# An antibody Fv against a LysR-type helix-turn-helix protein

The target, an HTH LysR-type domain-containing protein from Pseudomonadota: MDKVAALRAFVAVAEAGGFSSAARRLEMAASSVVRSVDSLEESLGTVLFNRTTRQVTLSEAGATYYSRTKKLLEDLADADDLDRAQAT

The starting binder, an antibody Fv: VH: EVQLVESGGGLVQPGGSLRLSCAASGFSFRGHDMNWVRQAPGKGLEWVSYIDSVLLVIYYADSVKGRFTISRDNAKNSLYLQMNSLRAEDTAVYYCARESTVIPDSKLYLIMDYWGQGTLVTVSS VL: DIVMTQSPLSLPVTPGEPASISCRSSQSLLNEFGQTALDWYLQKPGQSPQLLIYLVSNRYSGVPDRFSGSGSGTDFTLKISRVEAEDVGVYYCMQSLELKTFGQGTRLEIK

The site spans the target's helical stretch from Arg8 to Leu26, interrupted by a loop at Gly17 and Gly18, strand residues Phe49 and Val56 to Leu58, and helical residues from Ala63 to Arg84. Binder residues are labelled heavy or light and numbered sequentially along each chain. All structures and binding outcomes here are computed, and none is measured.

## The heavy-chain loops

Round 1. Is the variant with heavy p.Ile103Gln and heavy p.Lys107Arg predicted to bind less well than the starting design?

Result: No, better binding is predicted, and both changes carry forward. In heavy CDR3, Gln103 grazes target Leu58 and Ala63, where isoleucine makes no lasting contact. Arg107 rests against target Thr57, as lysine does. Elsewhere, heavy Arg30 gains a salt bridge to target Glu74. Neither change can be credited alone.

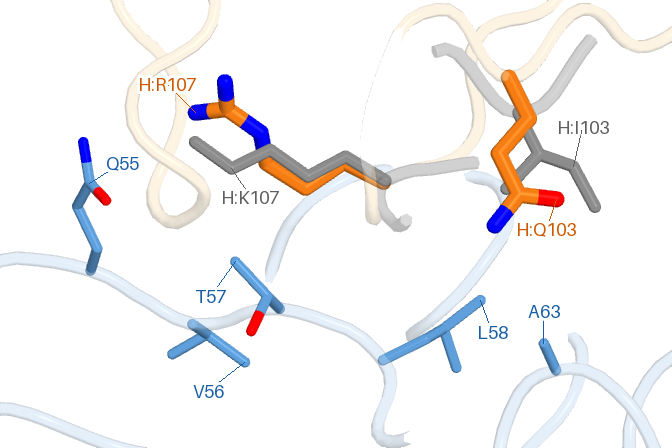
Heavy p.Ile103Gln and p.Lys107Arg near target Thr57, Leu58 and Ala63, with old side chains gray, new ones orange and target residues blue. Only one of the repeated predictions is pictured each time, with dashes for its possible hydrogen bonds; the text goes by what most predictions agree on, which may be fewer bonds.

Round 2. Does heavy p.Arg30Lys with heavy p.Leu55Ile enhance predicted binding over the best design so far?

Result: No, predicted binding falls sharply, and both are dropped. No reliable binding geometry emerges. Heavy Arg30, in CDR1, forms salt bridges with target Glu74, Asp75 and Asp78, while heavy Leu55, in CDR2, lies against target Arg8 and Ala12. Lysine keeps the charge but may bridge several carboxylates less well than arginine's broad guanidinium group. Either change could be responsible.

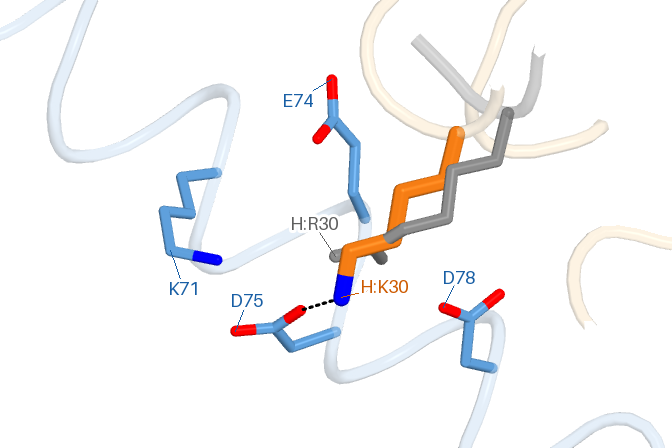
Heavy p.Arg30Lys beside target Lys71, Glu74, Asp75 and Asp78.

Round 3. Following heavy p.Val54Pro and heavy p.Leu108Trp, how does the binder compare with the best design so far?

Result: It is predicted to bind far worse, so neither stays. Its placement becomes uncertain. Heavy Val54 normally meets target Lys70, Leu73 and Glu74, and heavy Leu108 nestles among target Ala14, Leu58 and Tyr66. Proline may distort CDR2, or tryptophan may overfill the space leucine occupies.

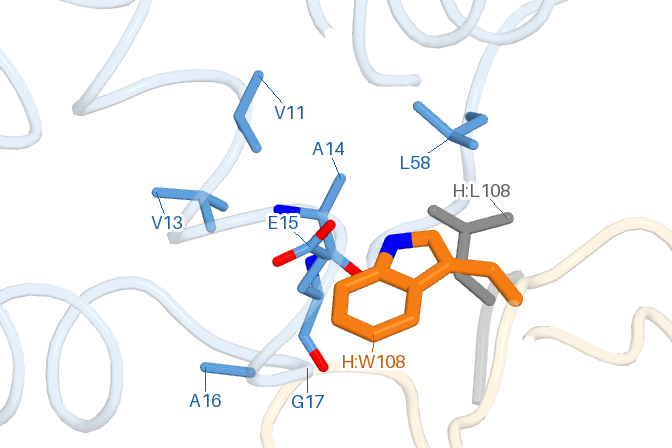
Heavy p.Leu108Trp laid onto the earlier pose, near target Ala14, Glu15 and Leu58.

Round 4. Does heavy p.Val54Asp with heavy p.Ser106Met leave predicted affinity intact?

Result: No, predicted affinity drops steeply, and both are rejected. The model finds no dependable arrangement. Aspartate would put a negative charge beside target Leu73 and Glu74, a plausible mismatch. Heavy Ser106 touches target Thr57 and shares a backbone hydrogen bond with target Leu58, a close approach that the longer methionine might disturb.

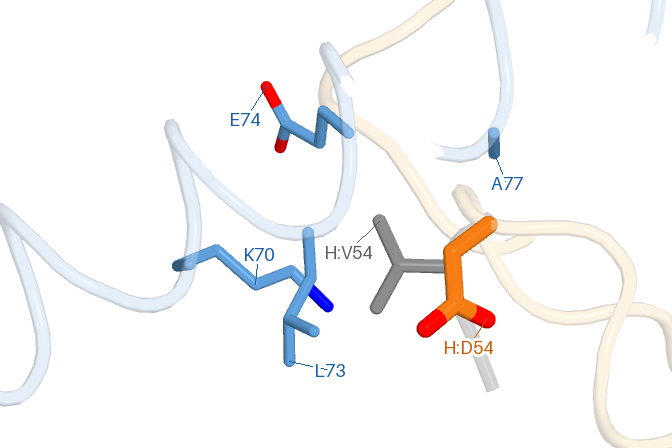
Heavy p.Val54Asp beside target Lys70, Leu73 and Glu74.

Round 5. Is the variant with heavy p.Arg30Tyr and heavy p.Tyr59Ser expected to bind less well than the best design so far?

Result: Yes, much weaker binding is expected, and neither is kept. The complex cannot be modelled with confidence. Tyrosine at heavy 30 offers no positive charge to the target's acidic cluster. Serine at heavy 59 gives up the ring that lies against target Arg25, and probably the hydrogen bond to its backbone too.

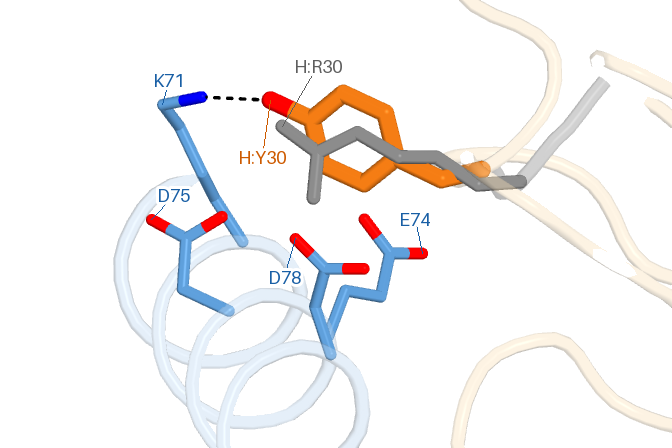
Heavy p.Arg30Tyr beside target Glu74, Asp75 and Asp78.

Round 6. Does heavy p.Arg30Asn enhance predicted binding?

Result: No, it greatly reduces predicted binding and is discarded. This change alone leaves the binder without a credible placement. Asparagine is short and neutral, so it cannot replace the salt bridges to target Glu74, Asp75 and Asp78. Those interactions appear to anchor the complex, which could also explain rounds 2 and 5.

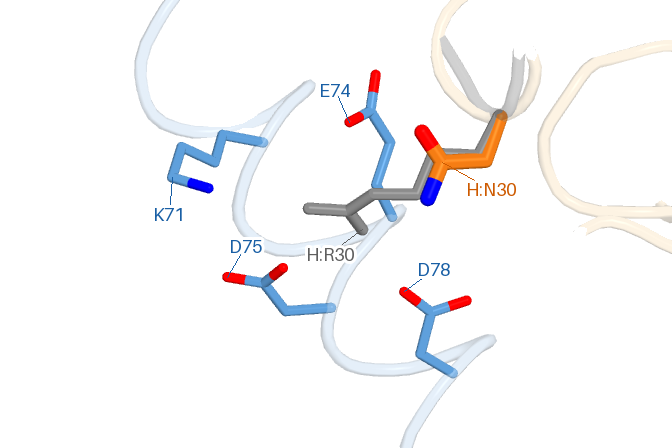
Heavy p.Arg30Asn laid onto the earlier pose, near target Glu74, Asp75 and Asp78.

## Light CDR1 and the target's glycine loop

Round 7. Following light p.Asn31Arg, how does the binder compare with the best design so far?

Result: It is predicted to bind far better, and the change carries forward. Asparagine rests against target Gly17, whereas arginine hydrogen-bonds to the backbone of target Glu15 and Ala16. These residues end a helix, where exposed carbonyls plausibly welcome a long, positive hydrogen-bond donor. Light Phe33 also trades contact with target Ala14 for Phe19, and heavy Arg107 reaches target Val56.

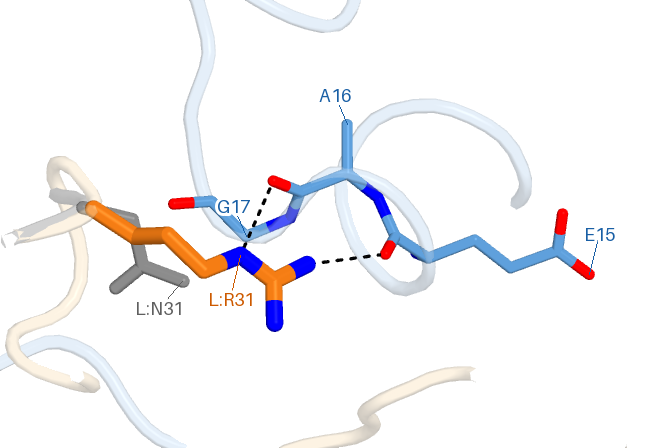
Light p.Asn31Arg beside target Glu15, Ala16 and Gly17.

Round 8. Does heavy p.Arg30Ser with light p.Glu32Asp leave predicted affinity intact?

Result: No, predicted affinity drops heavily, and both are dropped. No trustworthy complex results. Light Glu32 hydrogen-bonds to the backbone of target Phe19 and Ser20 and to the Ser20 side chain, and aspartate may be too short to do so. However, losing heavy Arg30 could account for the whole effect.

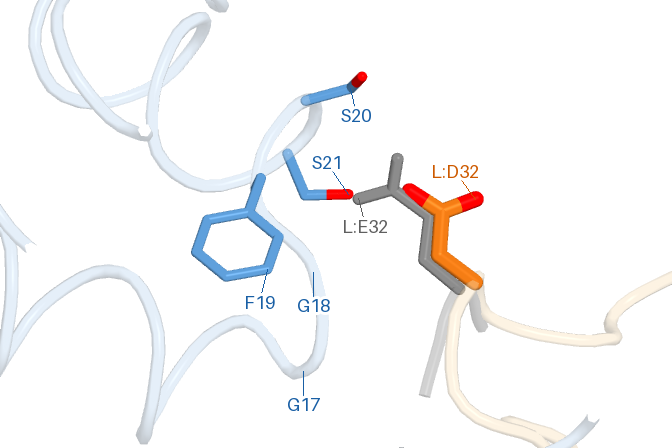
Light p.Glu32Asp laid onto the earlier pose, near target Gly17 to Ser21.

Round 9. Is the variant with heavy p.Leu55Ile and light p.Phe33Leu predicted to bind less well than the best design so far?

Result: Yes, far weaker binding is predicted, so neither stays. Light Leu33 keeps target Gly17, Phe49 and Val56 and adds Thr57, but loses Val13, Gly18 and Phe19, suggesting that it underfills the ring's pocket. Heavy Ile55 still meets target Arg8 and Ala12 and adds Val11, but loses the backbone hydrogen bond with Arg8. Heavy Ser106 also lets go of the target strand. The blame cannot be divided.

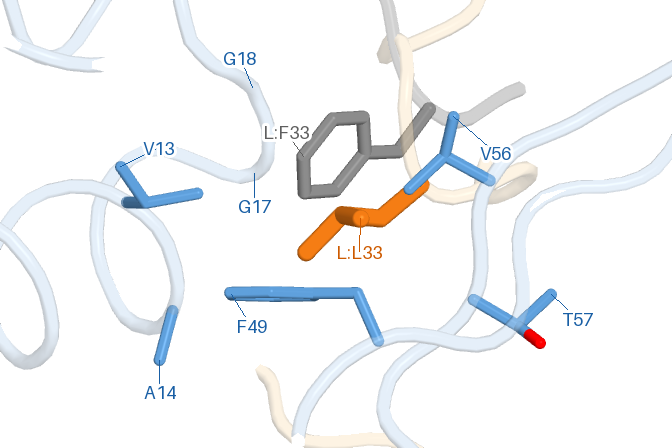
Light p.Phe33Leu among target Val13, Gly17, Phe49 and Val56.

## Heavy CDR3 and the neighboring loops

Round 10. Does heavy p.Leu56Phe with heavy p.Leu110Phe enhance predicted binding?

Result: No, predicted binding is much reduced, and both are rejected. Heavy 56 makes no persistent target contact with either side chain, and heavy 110 meets target Glu15 with both. Light Glu32 loses its backbone hydrogen bond to target Gly17, but the contacts do not explain so large a decline.

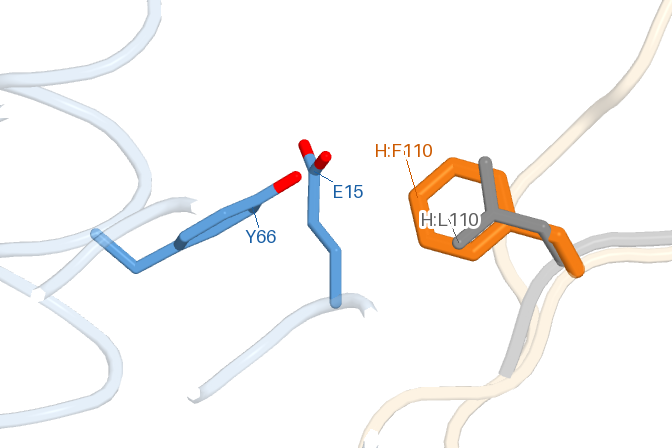
Heavy p.Leu110Phe near target Glu15 and Tyr66.

Round 11. Following heavy p.Gly31Phe and heavy p.Leu108Ser, how does the binder compare with the best design so far?

Result: It is predicted to bind far worse, and neither is kept. Heavy Phe31 presses against target Glu74, which glycine only brushes. Heavy Ser108 only skims target Ala14, Leu58 and Tyr66, and heavy Arg107 loses target Val56. Vacating that hydrophobic patch is a likely cost, though the added ring may contribute. Together with round 3, this suggests that leucine's size suits the patch.

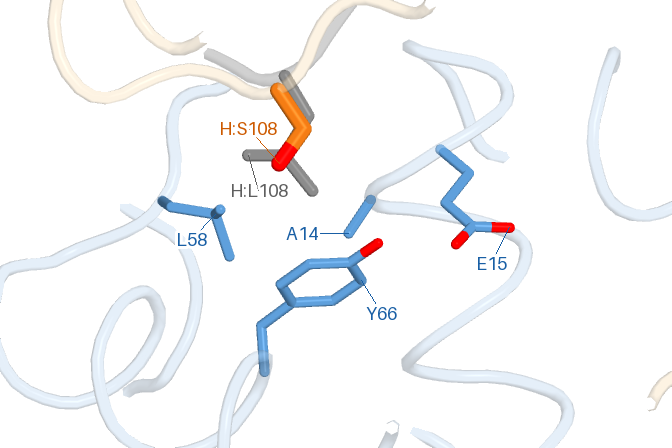
Heavy p.Leu108Ser near target Ala14, Leu58 and Tyr66.

Round 12. Does heavy p.Gly31Lys with light p.Phe33Met leave predicted affinity intact?

Result: No, predicted affinity drops, and both are discarded. Light Met33, like leucine before it, loses target Val13, Gly18 and Phe19, again pointing to the value of a ring. Heavy Lys31 contacts target Glu74, while heavy Arg30 loses its salt bridge there. Target Arg25 gains salt bridges with heavy Asp33 and Asp52 and a hydrogen bond with heavy Tyr50, which apparently do not compensate.

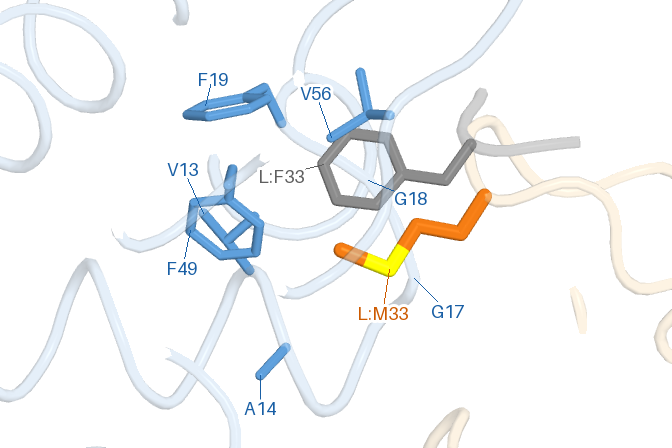
Light p.Phe33Met among target Val13, Phe19, Phe49 and Val56.

Round 13. Is the variant with heavy p.Arg107Tyr and light p.Glu32Arg expected to bind less well than the best design so far?

Result: Yes, much weaker binding is expected, so neither stays. The binder's position is unresolved. Heavy Arg107 lies along target Val56 and Thr57, where a rigid ring may fit poorly. Arginine at light 32 replaces a hydrogen-bond acceptor with a donor, probably unsuited to the backbone amides of target Phe19 and Ser20.

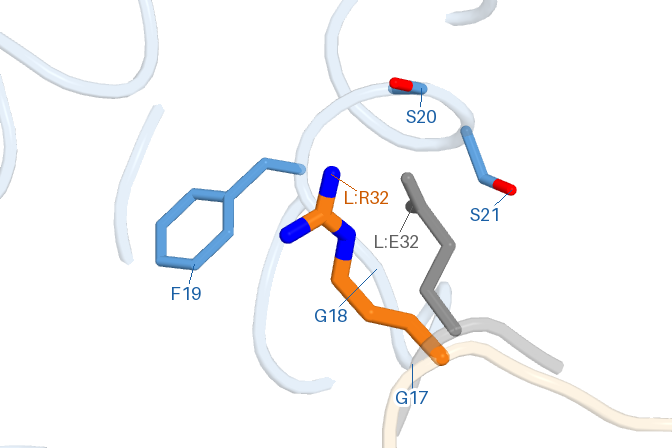
Light p.Glu32Arg laid onto the earlier pose, near target Gly17 to Ser21.

## Heavy CDR2 and its surroundings

Round 14. Does heavy p.Val57Ile enhance predicted binding?

Result: No, predicted binding is about the same, and valine stays. Isoleucine makes fuller contact with target Arg25, and heavy Val54 gains a backbone hydrogen bond to target Arg8. The extra methyl group seems tolerated, but more contact brings no clear benefit.

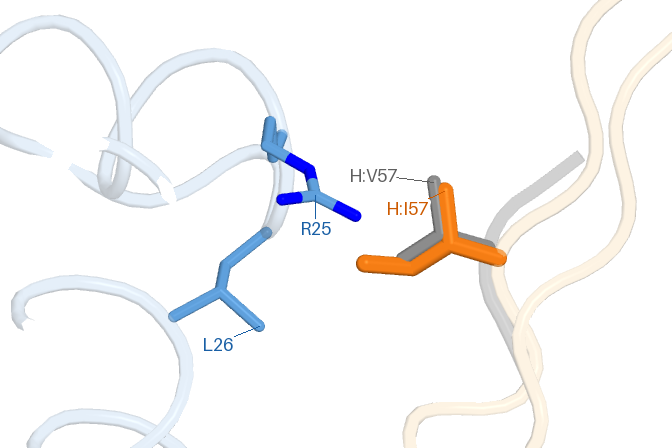
Heavy p.Val57Ile beside target Arg25 and Leu26.

Round 15. Following heavy p.Leu56Gly and heavy p.Thr101Val, how does the binder compare with the best design so far?

Result: It is predicted to bind better, and both changes carry forward. Heavy 56 still has no stable target contact, and heavy Val101 grazes target Tyr66 just as threonine does. Light Glu32 gains contact with target Phe19. These contacts leave the gain unexplained, although glycine might ease the CDR2 turn.

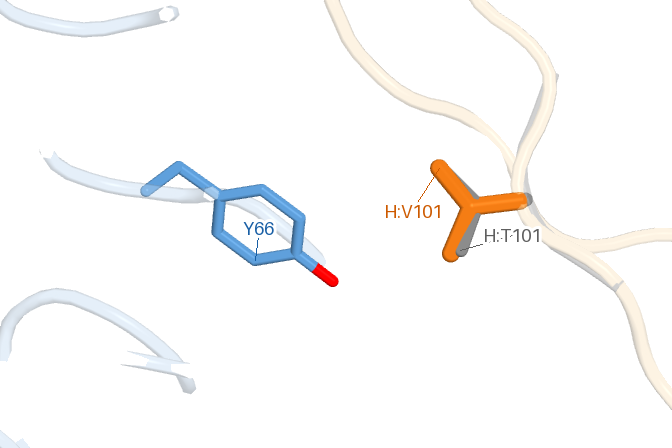
Heavy p.Thr101Val near target Tyr66.

Round 16. Does heavy p.Val57Ala with light p.Glu32Ser leave predicted affinity intact?

Result: No, predicted affinity drops sharply, and both are rejected. The binder shifts on the target. Heavy Ala57 loses target Arg25, and light Ser32 loses its hold on target Gly17 through Ser20. Heavy Arg30 also parts from target Glu74, and heavy Leu55 from target Leu26. Both new side chains may simply be too short.

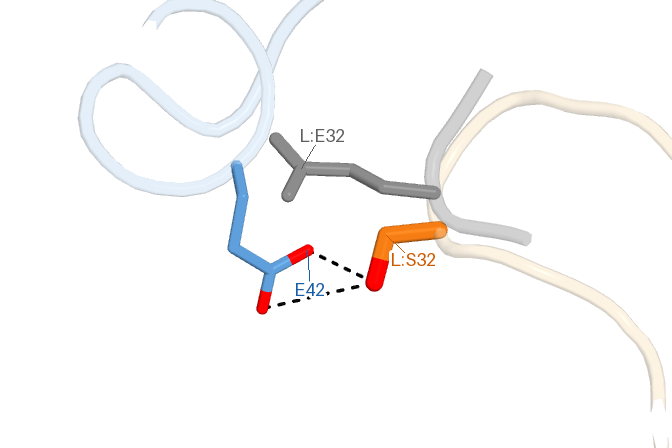
Light p.Glu32Ser with the old binder laid onto the new pose, near target Glu42.

## The whole interface

The best design overall comes from round 15. It carries heavy p.Leu56Gly, p.Thr101Val, p.Ile103Gln and p.Lys107Arg, plus light p.Asn31Arg. It is predicted to bind far better than the start, with a confidently modelled interface.

Its sequence: VH: EVQLVESGGGLVQPGGSLRLSCAASGFSFRGHDMNWVRQAPGKGLEWVSYIDSVLGVIYYADSVKGRFTISRDNAKNSLYLQMNSLRAEDTAVYYCARESVVQPDSRLYLIMDYWGQGTLVTVSS VL: DIVMTQSPLSLPVTPGEPASISCRSSQSLLREFGQTALDWYLQKPGQSPQLLIYLVSNRYSGVPDRFSGSGSGTDFTLKISRVEAEDVGVYYCMQSLELKTFGQGTRLEIK

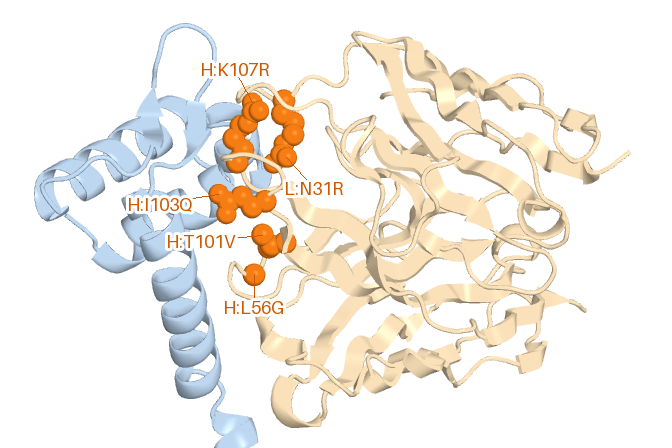
The final complex, with the target pale blue, the binder pale orange and side chains that differ from the start as orange spheres.

## What this target wants

The predictions most clearly favor two arginines, each tested by a single change: heavy 30 facing target Glu74, Asp75 and Asp78, and light 31 reaching the backbone of target Glu15 and Ala16.

Paired changes give less certain support to glutamate at light 32 for the backbone of target Phe19 and Ser20, and to phenylalanine at light 33 among target Val13, Phe19, Phe49 and Val56. They also favor medium hydrophobic side chains: heavy Leu108 against target Ala14, Leu58 and Tyr66, heavy Val54 against target Leu73, and heavy Leu55 against target Arg8 and Ala12. Heavy 57, beside target Arg25, accepts valine or isoleucine.

The predictions argue against neutralizing heavy 30, shortening light 32 or reversing its charge, removing the ring at light 33, and making heavy 108 much larger or smaller.